Scientist: One arginine on the target is ringed by backbone and side-chain groups from our 69-residue minibinder. The target is a haloacid dehalogenase superfamily protein, subfamily IA, variant 3.

Its sequence is: MQFSGVLFDMDGVLVDTDQAVADLWNGLASEYGLTISDGEFAAHVYGCVPEHTVETVFAPLAPPDRAKVLTRVRESEPDLAFTPVPHASALVHDLAGAGVPLALVTGASAARADRALRTLGLTGRFGTTVTWGESARGKPAPDCYLLAARRLGIPPAECLVFEDTSGGVRAATAAGATCVAVSRLDPAPLRAGGARHVVPGFEAVSFRRHAAGAVLNVADQEDMQFGSTAGHHPVTPTTATHTEGGSPCR

The starting binder is: GPMTARELYERLREIRDRHKEILRSGATEASDAEYDRLLAEYKRLLAQLIKIIDNGEADDAWDLFMALF

Backbone model:
């Protein structure tokens, strides 16, 4: 398949925040005399927007208290701890080094996204970032991915997305992008959302330089080609196509 | 004057629908500027709706807020 850019989710793709998320929500639940079961974490916390978690797990609270919980989560979110997802930063560096246009697309605050990129050594590797508050609708609506593709000047159908949640996969496919899901969880909801591949980690994604660009191989099953330069960049008078702008290695 | 929870919801929904239209069209300087102006308004109005919820000023405000998501 031929692509012109890559759009990366952050949480679950570049960084692992699961423990910090669990600590935050368990702390809040405890303050209101609530306990969150393992089933509720799986169904209503991990990979969910905070509004969903509050409406479901905190449903016993009156609306003013639910709003206070939501405010507390939003105030704490910029400082959430994380660990790097193995191999993800190396893939970003490889793609950027090959001149592949990249975007970060996250429900995280701009402050947390910026801190994560600095910590991972990825400052300046993304042509654009789309963070919380830059689109009116969150995942699974396609808005954030449409905005990212628009800012890169790339048709969504020519974008490859890395995601880890059903909501993110649905957002990417609703935008018209091709999605590879990275998750060790049950692949069935991710495939049902339209993920082209579900892999347990980035160890299943390999990078190589190829002539005018780059190739990603996913799960030893499919090559995803970048840097065929025709038709992807704003045309110049002499080219009238995207031909020469896809990779600095051309 | 201050907008009711219903009025805030209706304007927020209108902005959301207009953003969807813009994102489906070709990018221009004018459409990008419209997107950004509407996003700034969206954020201000959403903050007002959250304040109504936090103050307990309207029983339907939470349901209206959740309908945006």
């Amino acid at each position: 398949m031929q692509f012109s850019g890559v759009l990366f989710d952050m949480d679950g793709v570049l960084v692992d925040t699961d423990q910090a998320v669990a600590d935050l929500w368990n702390g809040l639940a405890s303050e209101y005399g609530l306990t969150i079961s393992d089933g509720e974490f799986a169904a209503h916390v991990y990979g969910c927007v905070p509004e969903h978690t509050v409406e479901t797990v905190f449903a016993p609270l009156a609306p003013p208290d639910r709003a206070k919980v939501l405010t507390r989560v939003r105030e704490s979110e910029p400082d959430l701890a994380f660990t790097p997802v193995p191999h993800a930063s190396a893939l970003v560096h490889d793609l950027a080094g090959a001149g592949v246009p990249l975007a970060l697309v996250t429900g995280a605050s701009a402050a947390r996204a910026d801190r994560a990129l600095r910590t991972l050594g990825l400052t300046g590797r993304f042509g654009t970032t789309v963070t919380w508050g830059e689109s009116a609708r969150g995942k699974p609506a396609p808005d954030c991915y449409l905005l990212a593709a628009r800012r890169l000047g790339i048709p969504p159908a020519e974008c490859l997305v890395f995601e880890d949640t059903s909501g993110g996969v649905r957002a990417a496919t609703a935008a018209g992008a091709t999605c590879v899901a990275v998750s060790r969880l049950d692949p069935a909801p991710l495939r049902a959302g339209g993920a082209r591949h579900v892999v347990p980690g980035f160890e299943a994604v390999s990078f190589r330089r190829h002539a005018a660009g780059a190739v990603l191989n996913v799960a030893d099953q499919e090559d995803m080609q970048f840097g065929s330069t025709a038709g992807h960049h704003p045309v110049t008078p002499t080219t009238a196509t995207h031909t020469e702008g896809g990779s600095p290695c051309r | 004057g201050p907008m009711t929870a219903r009025e805030l919801y209706e304007r927020l929904r209108e902005i959301r629908d207009r953003h969807k239209e813009i994102l489906r069209s070709g990018a221009t300087e004018a459409s990008d500027a419209e997107y950004d102006r509407l996003l700034a308004e969206y954020k201000r109005l959403l903050a007002q709706l959250i304040k109504i919820i936090d103050n307990g000023e309207a029983d339907d405000a939470w349901d209206l807020f959740m309908a945006l998501f």

How do they meet?

Colleague: That arginine is target R150, which meets the turn between binder helices 1 and 2. Those helices also cover target L147 and the E134 to R137 loop, while helix 3 lies against a helical patch that includes target E51, E55 and A67. All structures and outcomes here are computed, and none is confirmed by experiment.

Scientist: What does Y35F do in binder helix 2?

Colleague: Predicted binding is sharply reduced. Y35 rests against target L147 and hydrogen-bonds to the backbone of E134. Phenylalanine keeps the ring but lacks the hydroxyl, and the variant has no reliable placement, suggesting that this bond helps position the binder.

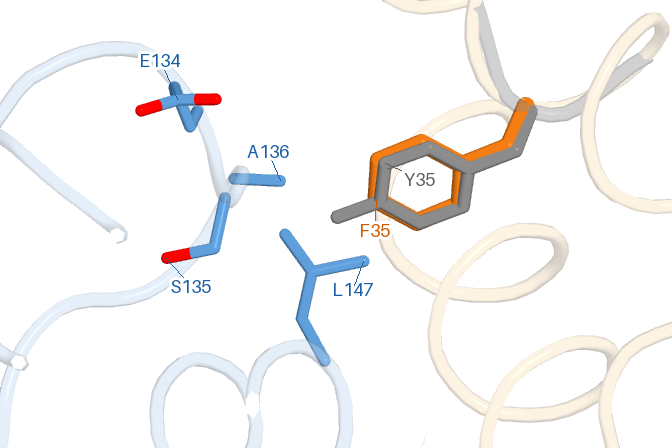
Y35F overlaid on the baseline pose, with the old side chain gray, the new one orange, and target E134, S135, A136 and L147 blue. The close-ups each come from a single predicted structure, whose polar contacts are dashed; a bond that most other predictions lack is treated as absent in the text.

Scientist: And L39S, one turn along?

Colleague: It is expected to hurt. L39 lies against target E134, and with serine the docking becomes uncertain. A small polar side chain probably leaves that space poorly filled.

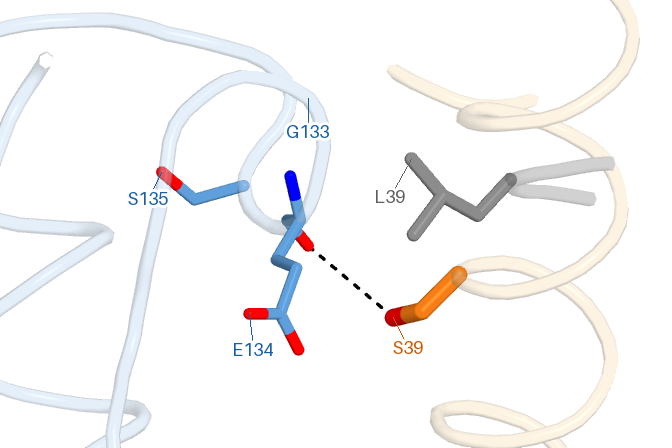
L39S beside target G133, E134 and S135.

Scientist: What about T28D, in the binder's first loop?

Colleague: Predicted binding is essentially unchanged, so T28 stays. Both residues only graze target R150, and the added negative charge seems too peripheral to form a useful salt bridge.

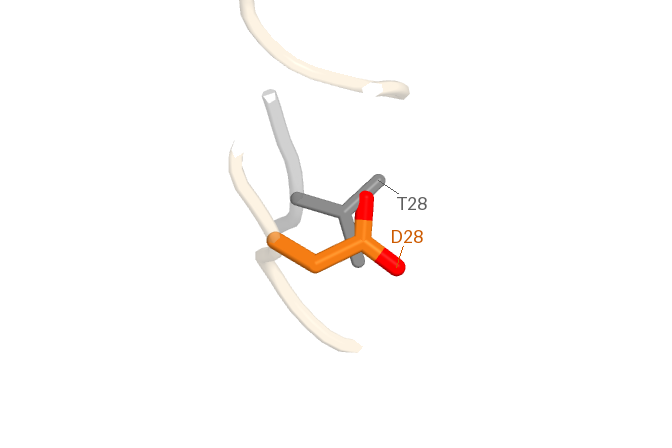
T28D, with no target residue near enough to draw.

Scientist: How does M66K fare in helix 3?

Colleague: It reduces predicted binding. M66 sits against target E51 and E55, so lysine might seem a natural partner, yet the variant cannot be placed with confidence. Methionine may suit the nonpolar stems of those glutamates better.

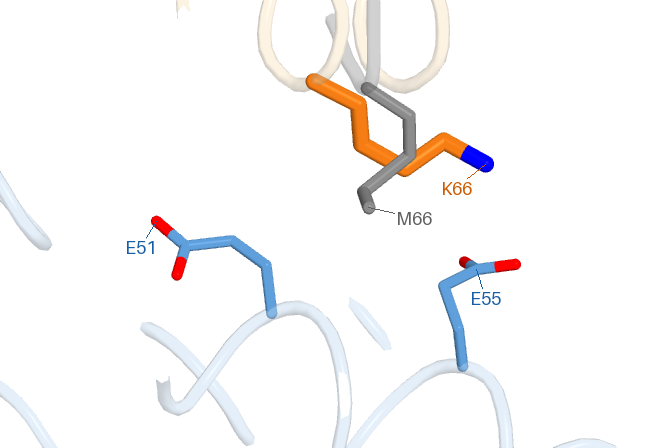
M66K with target E51 and E55.

Scientist: And F69Q, at the binder's C-terminus?

Colleague: Predicted binding is greatly improved, making this the baseline. Glutamine touches target E51 just as phenylalanine does, and a polar amide plausibly suits that acidic neighbour better. Elsewhere, binder R24 gains contact with target L146 and binder I53 with target P63, while binder R16 comes near the like charge of target R137. The benefit may therefore not be purely local.

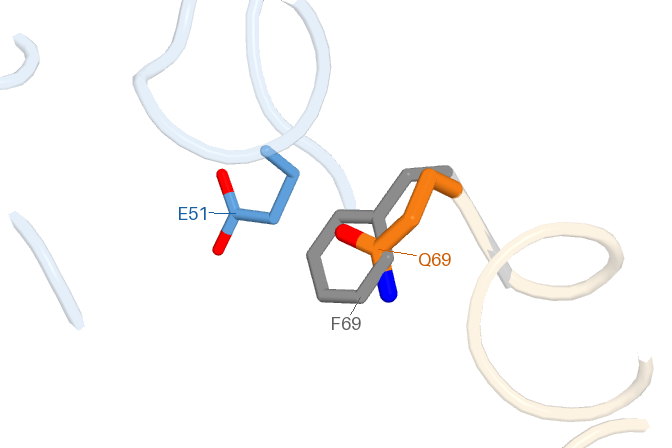
F69Q next to target E51.

Scientist: What happens with Y42M in helix 2?

Colleague: This mutation is expected to hurt badly. Methionine still touches target A136, as tyrosine does, but binder R24 loses target L146 and binder L39 loses target S135. The broad, rigid ring may hold the surrounding interface in register.

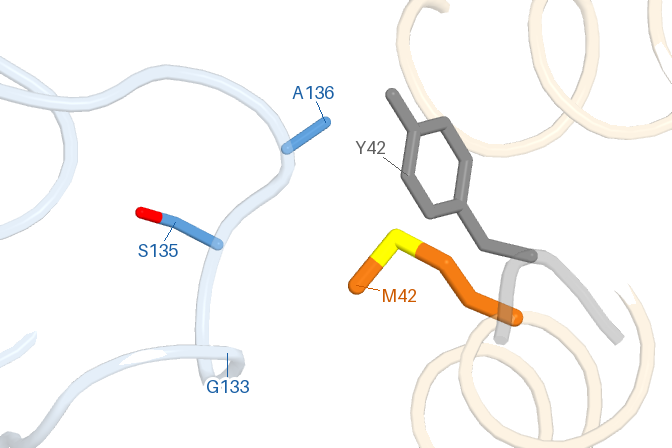
Y42M with target G133, S135 and A136.

Scientist: Back at binder position 39, what about L39F?

Colleague: Predicted binding falls steeply. Leucine fits against target E134 and S135, whereas the phenylalanine variant finds no convincing arrangement. Since serine also does worse, I infer that this spot suits a medium-sized nonpolar side chain.

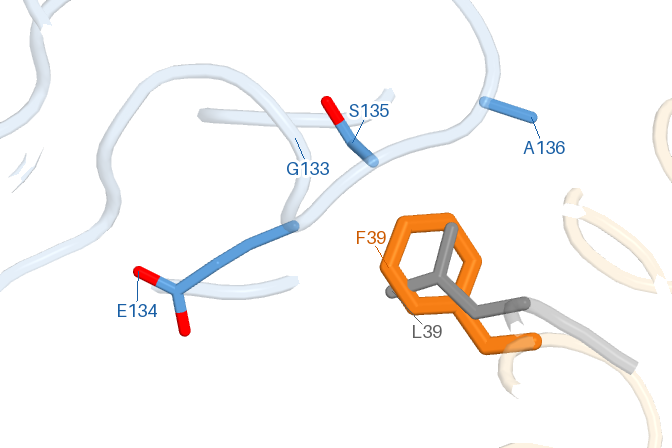
L39F beside target G133, E134, S135 and A136.

Scientist: And L68D in helix 3?

Colleague: A large loss of binding is predicted. L68 only brushes target R137, so its contacts don't explain why the docking becomes unreliable. Aspartate is a poor helix former and might disturb the binder's own fold.

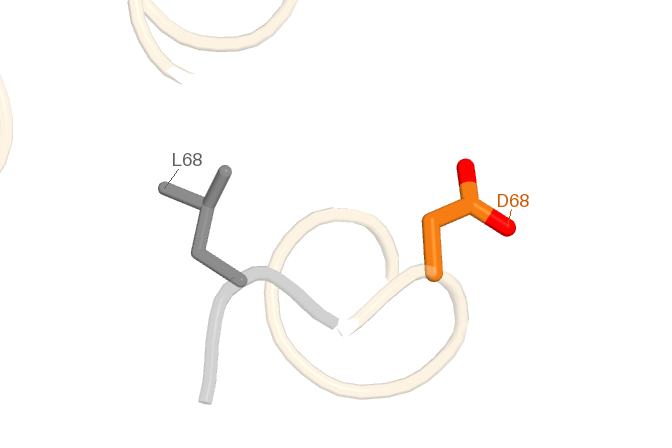
L68D overlaid on the baseline pose, with no target residue close enough to show.

Scientist: What does D32H do, early in helix 2?

Colleague: It strongly reduces predicted binding. D32 forms a salt bridge with target R150, and with histidine no dependable pose emerges. A mostly neutral ring presumably cannot replace the carboxylate that pairs with the arginine.

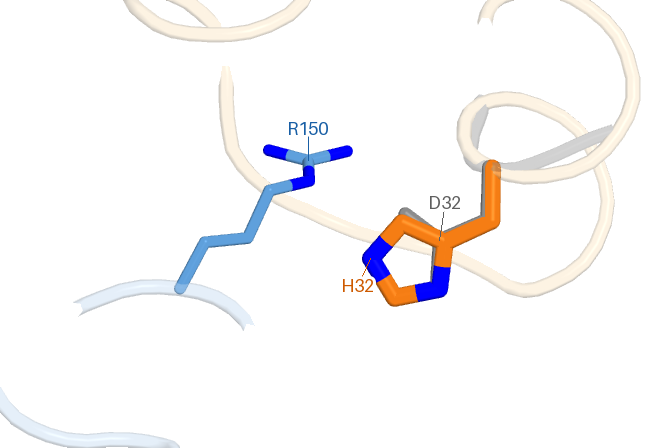
D32H overlaid on the baseline pose, with target R150.

Scientist: How about W62E in helix 3?

Colleague: It is expected to hurt a great deal. W62 spreads across target V54, P63 and R66 and hydrogen-bonds to E55. Glutamate instead makes a salt bridge with R66 and touches A67. Binder D54 gains a hydrogen bond to target T71, but binder R24 and L39 lose packing. The new polar contacts apparently cannot repay the loss of the indole's broad surface.

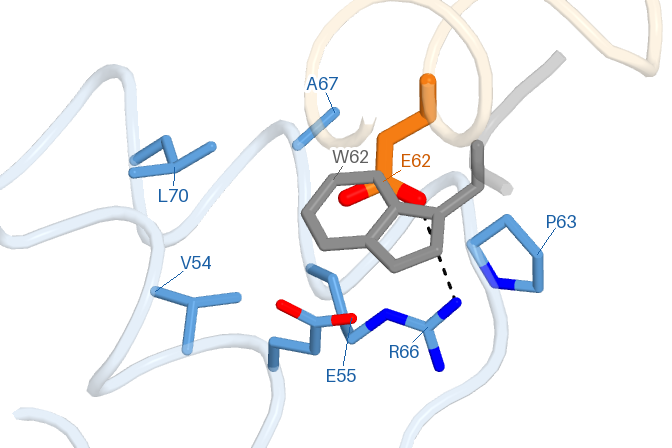
W62E among target V54, E55, P63, R66, A67 and L70.

Scientist: And K20A in helix 1?

Colleague: Predicted binding is improved, and the mutation joins F69Q in the baseline. K20 has no persistent target contact at this stage, and alanine only skims target R137. In the starting design, however, the lysine sits near that arginine, so relief of charge repulsion is a plausible reason.

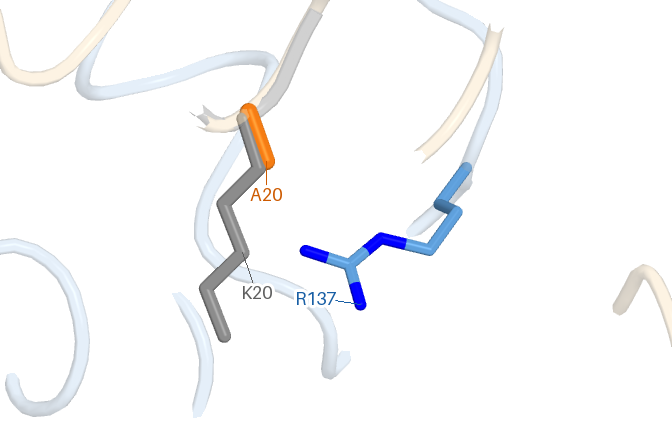
K20A near target R137.

Scientist: What does Q69E do at the terminus?

Colleague: It lowers predicted binding, so Q69 stays. Glutamine rests against target E51, while glutamate hardly reaches it. Their shapes are similar, which points to repulsion between the acids.

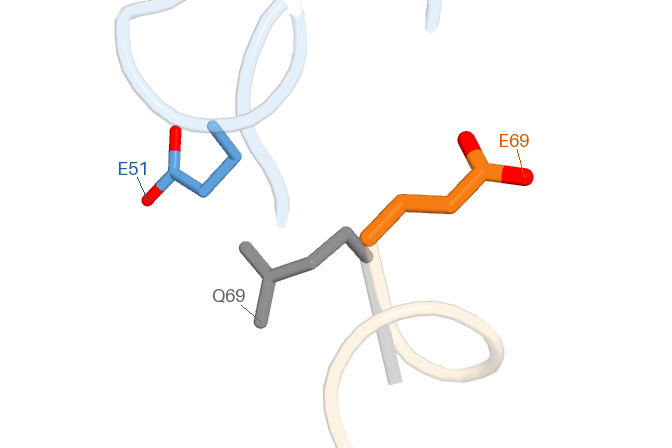
Q69E with target E51.

Scientist: And D54K, late in helix 2?

Colleague: This is expected to help, and it enters the baseline. D54 makes only glancing contact with target P64, A67 and K68. Lysine lies along A67, K68 and T71 and hydrogen-bonds to T71. Its longer reach seems to outweigh having a target lysine nearby.

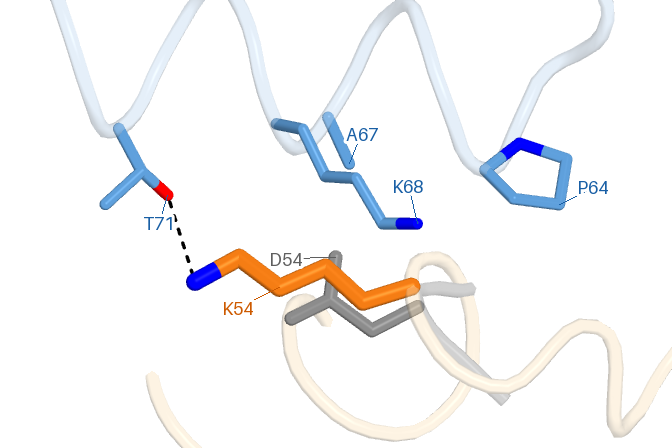
D54K with target P64, A67, K68 and T71.

Scientist: What about L12M in helix 1?

Colleague: Predicted binding stays about level, and L12 is retained. Neither residue keeps a contact with the target. Binder L39 picks up target S135, without evident benefit.

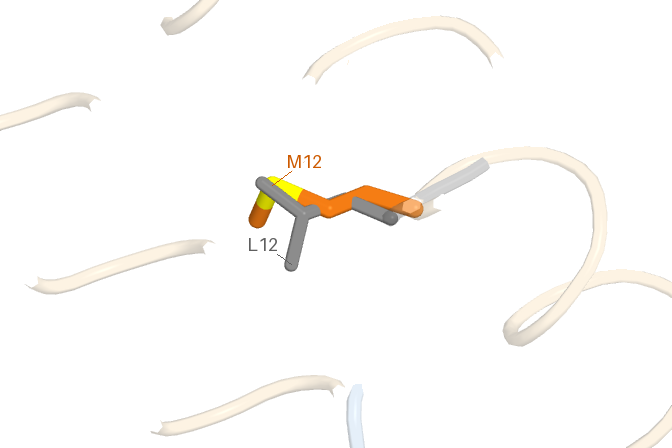
L12M, with no target residue within drawing range.

Scientist: And R16T, in the same helix?

Colleague: It leaves predicted binding much the same, so the baseline holds. R16 touches target A136 and R137, and threonine keeps only R137. Meanwhile binder L39 gains target S135, and binder Y42 hydrogen-bonds to the backbone of target A136. These changes may cancel out.

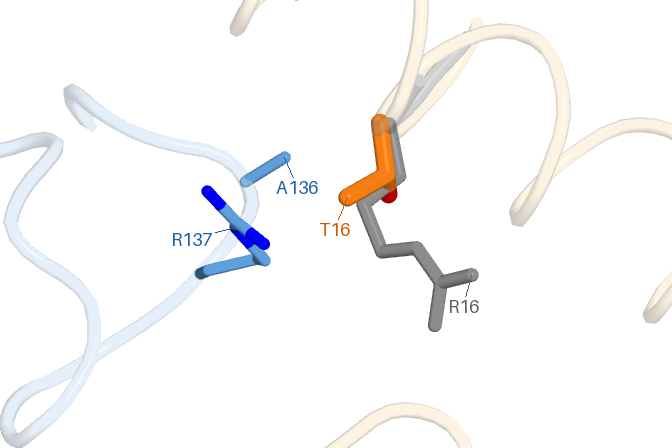
R16T beside target A136 and R137.

Scientist: Which variant ranks highest overall?

Colleague: The one carrying F69Q, K20A and D54K. Its predicted binding is greatly improved over the start, and its interface is modelled with confidence.

Its sequence is: GPMTARELYERLREIRDRHAEILRSGATEASDAEYDRLLAEYKRLLAQLIKIIKNGEADDAWDLFMALQ

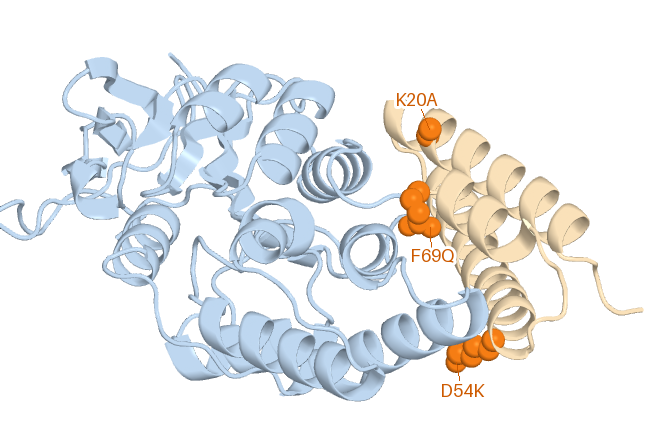
The final complex, with the target pale blue, the binder pale orange, and the side chains from K20A, D54K and F69Q as orange spheres.

Scientist: So what does this target want from a binder?

Colleague: The predictions favor an acid at binder position 32 to pair with target R150. Along the target's E134 to A136 stretch, they favor tyrosine with its hydroxyl at 35, a leucine-sized side chain at 39 and tyrosine's ring at 42. On the target's helical patch, they prefer tryptophan at 62, methionine at 66, a lysine at 54 that reaches target T71, and a neutral amide at 69 beside target E51. Alanine is preferred to lysine at binder position 20, near target R137, while the mutations at 12, 16 and 28 matter little.

They argue against acids at binder positions 68 and 69, against making 39 much smaller or bulkier, and against trading the packing at 62 or 66 for a charge that merely looks complementary.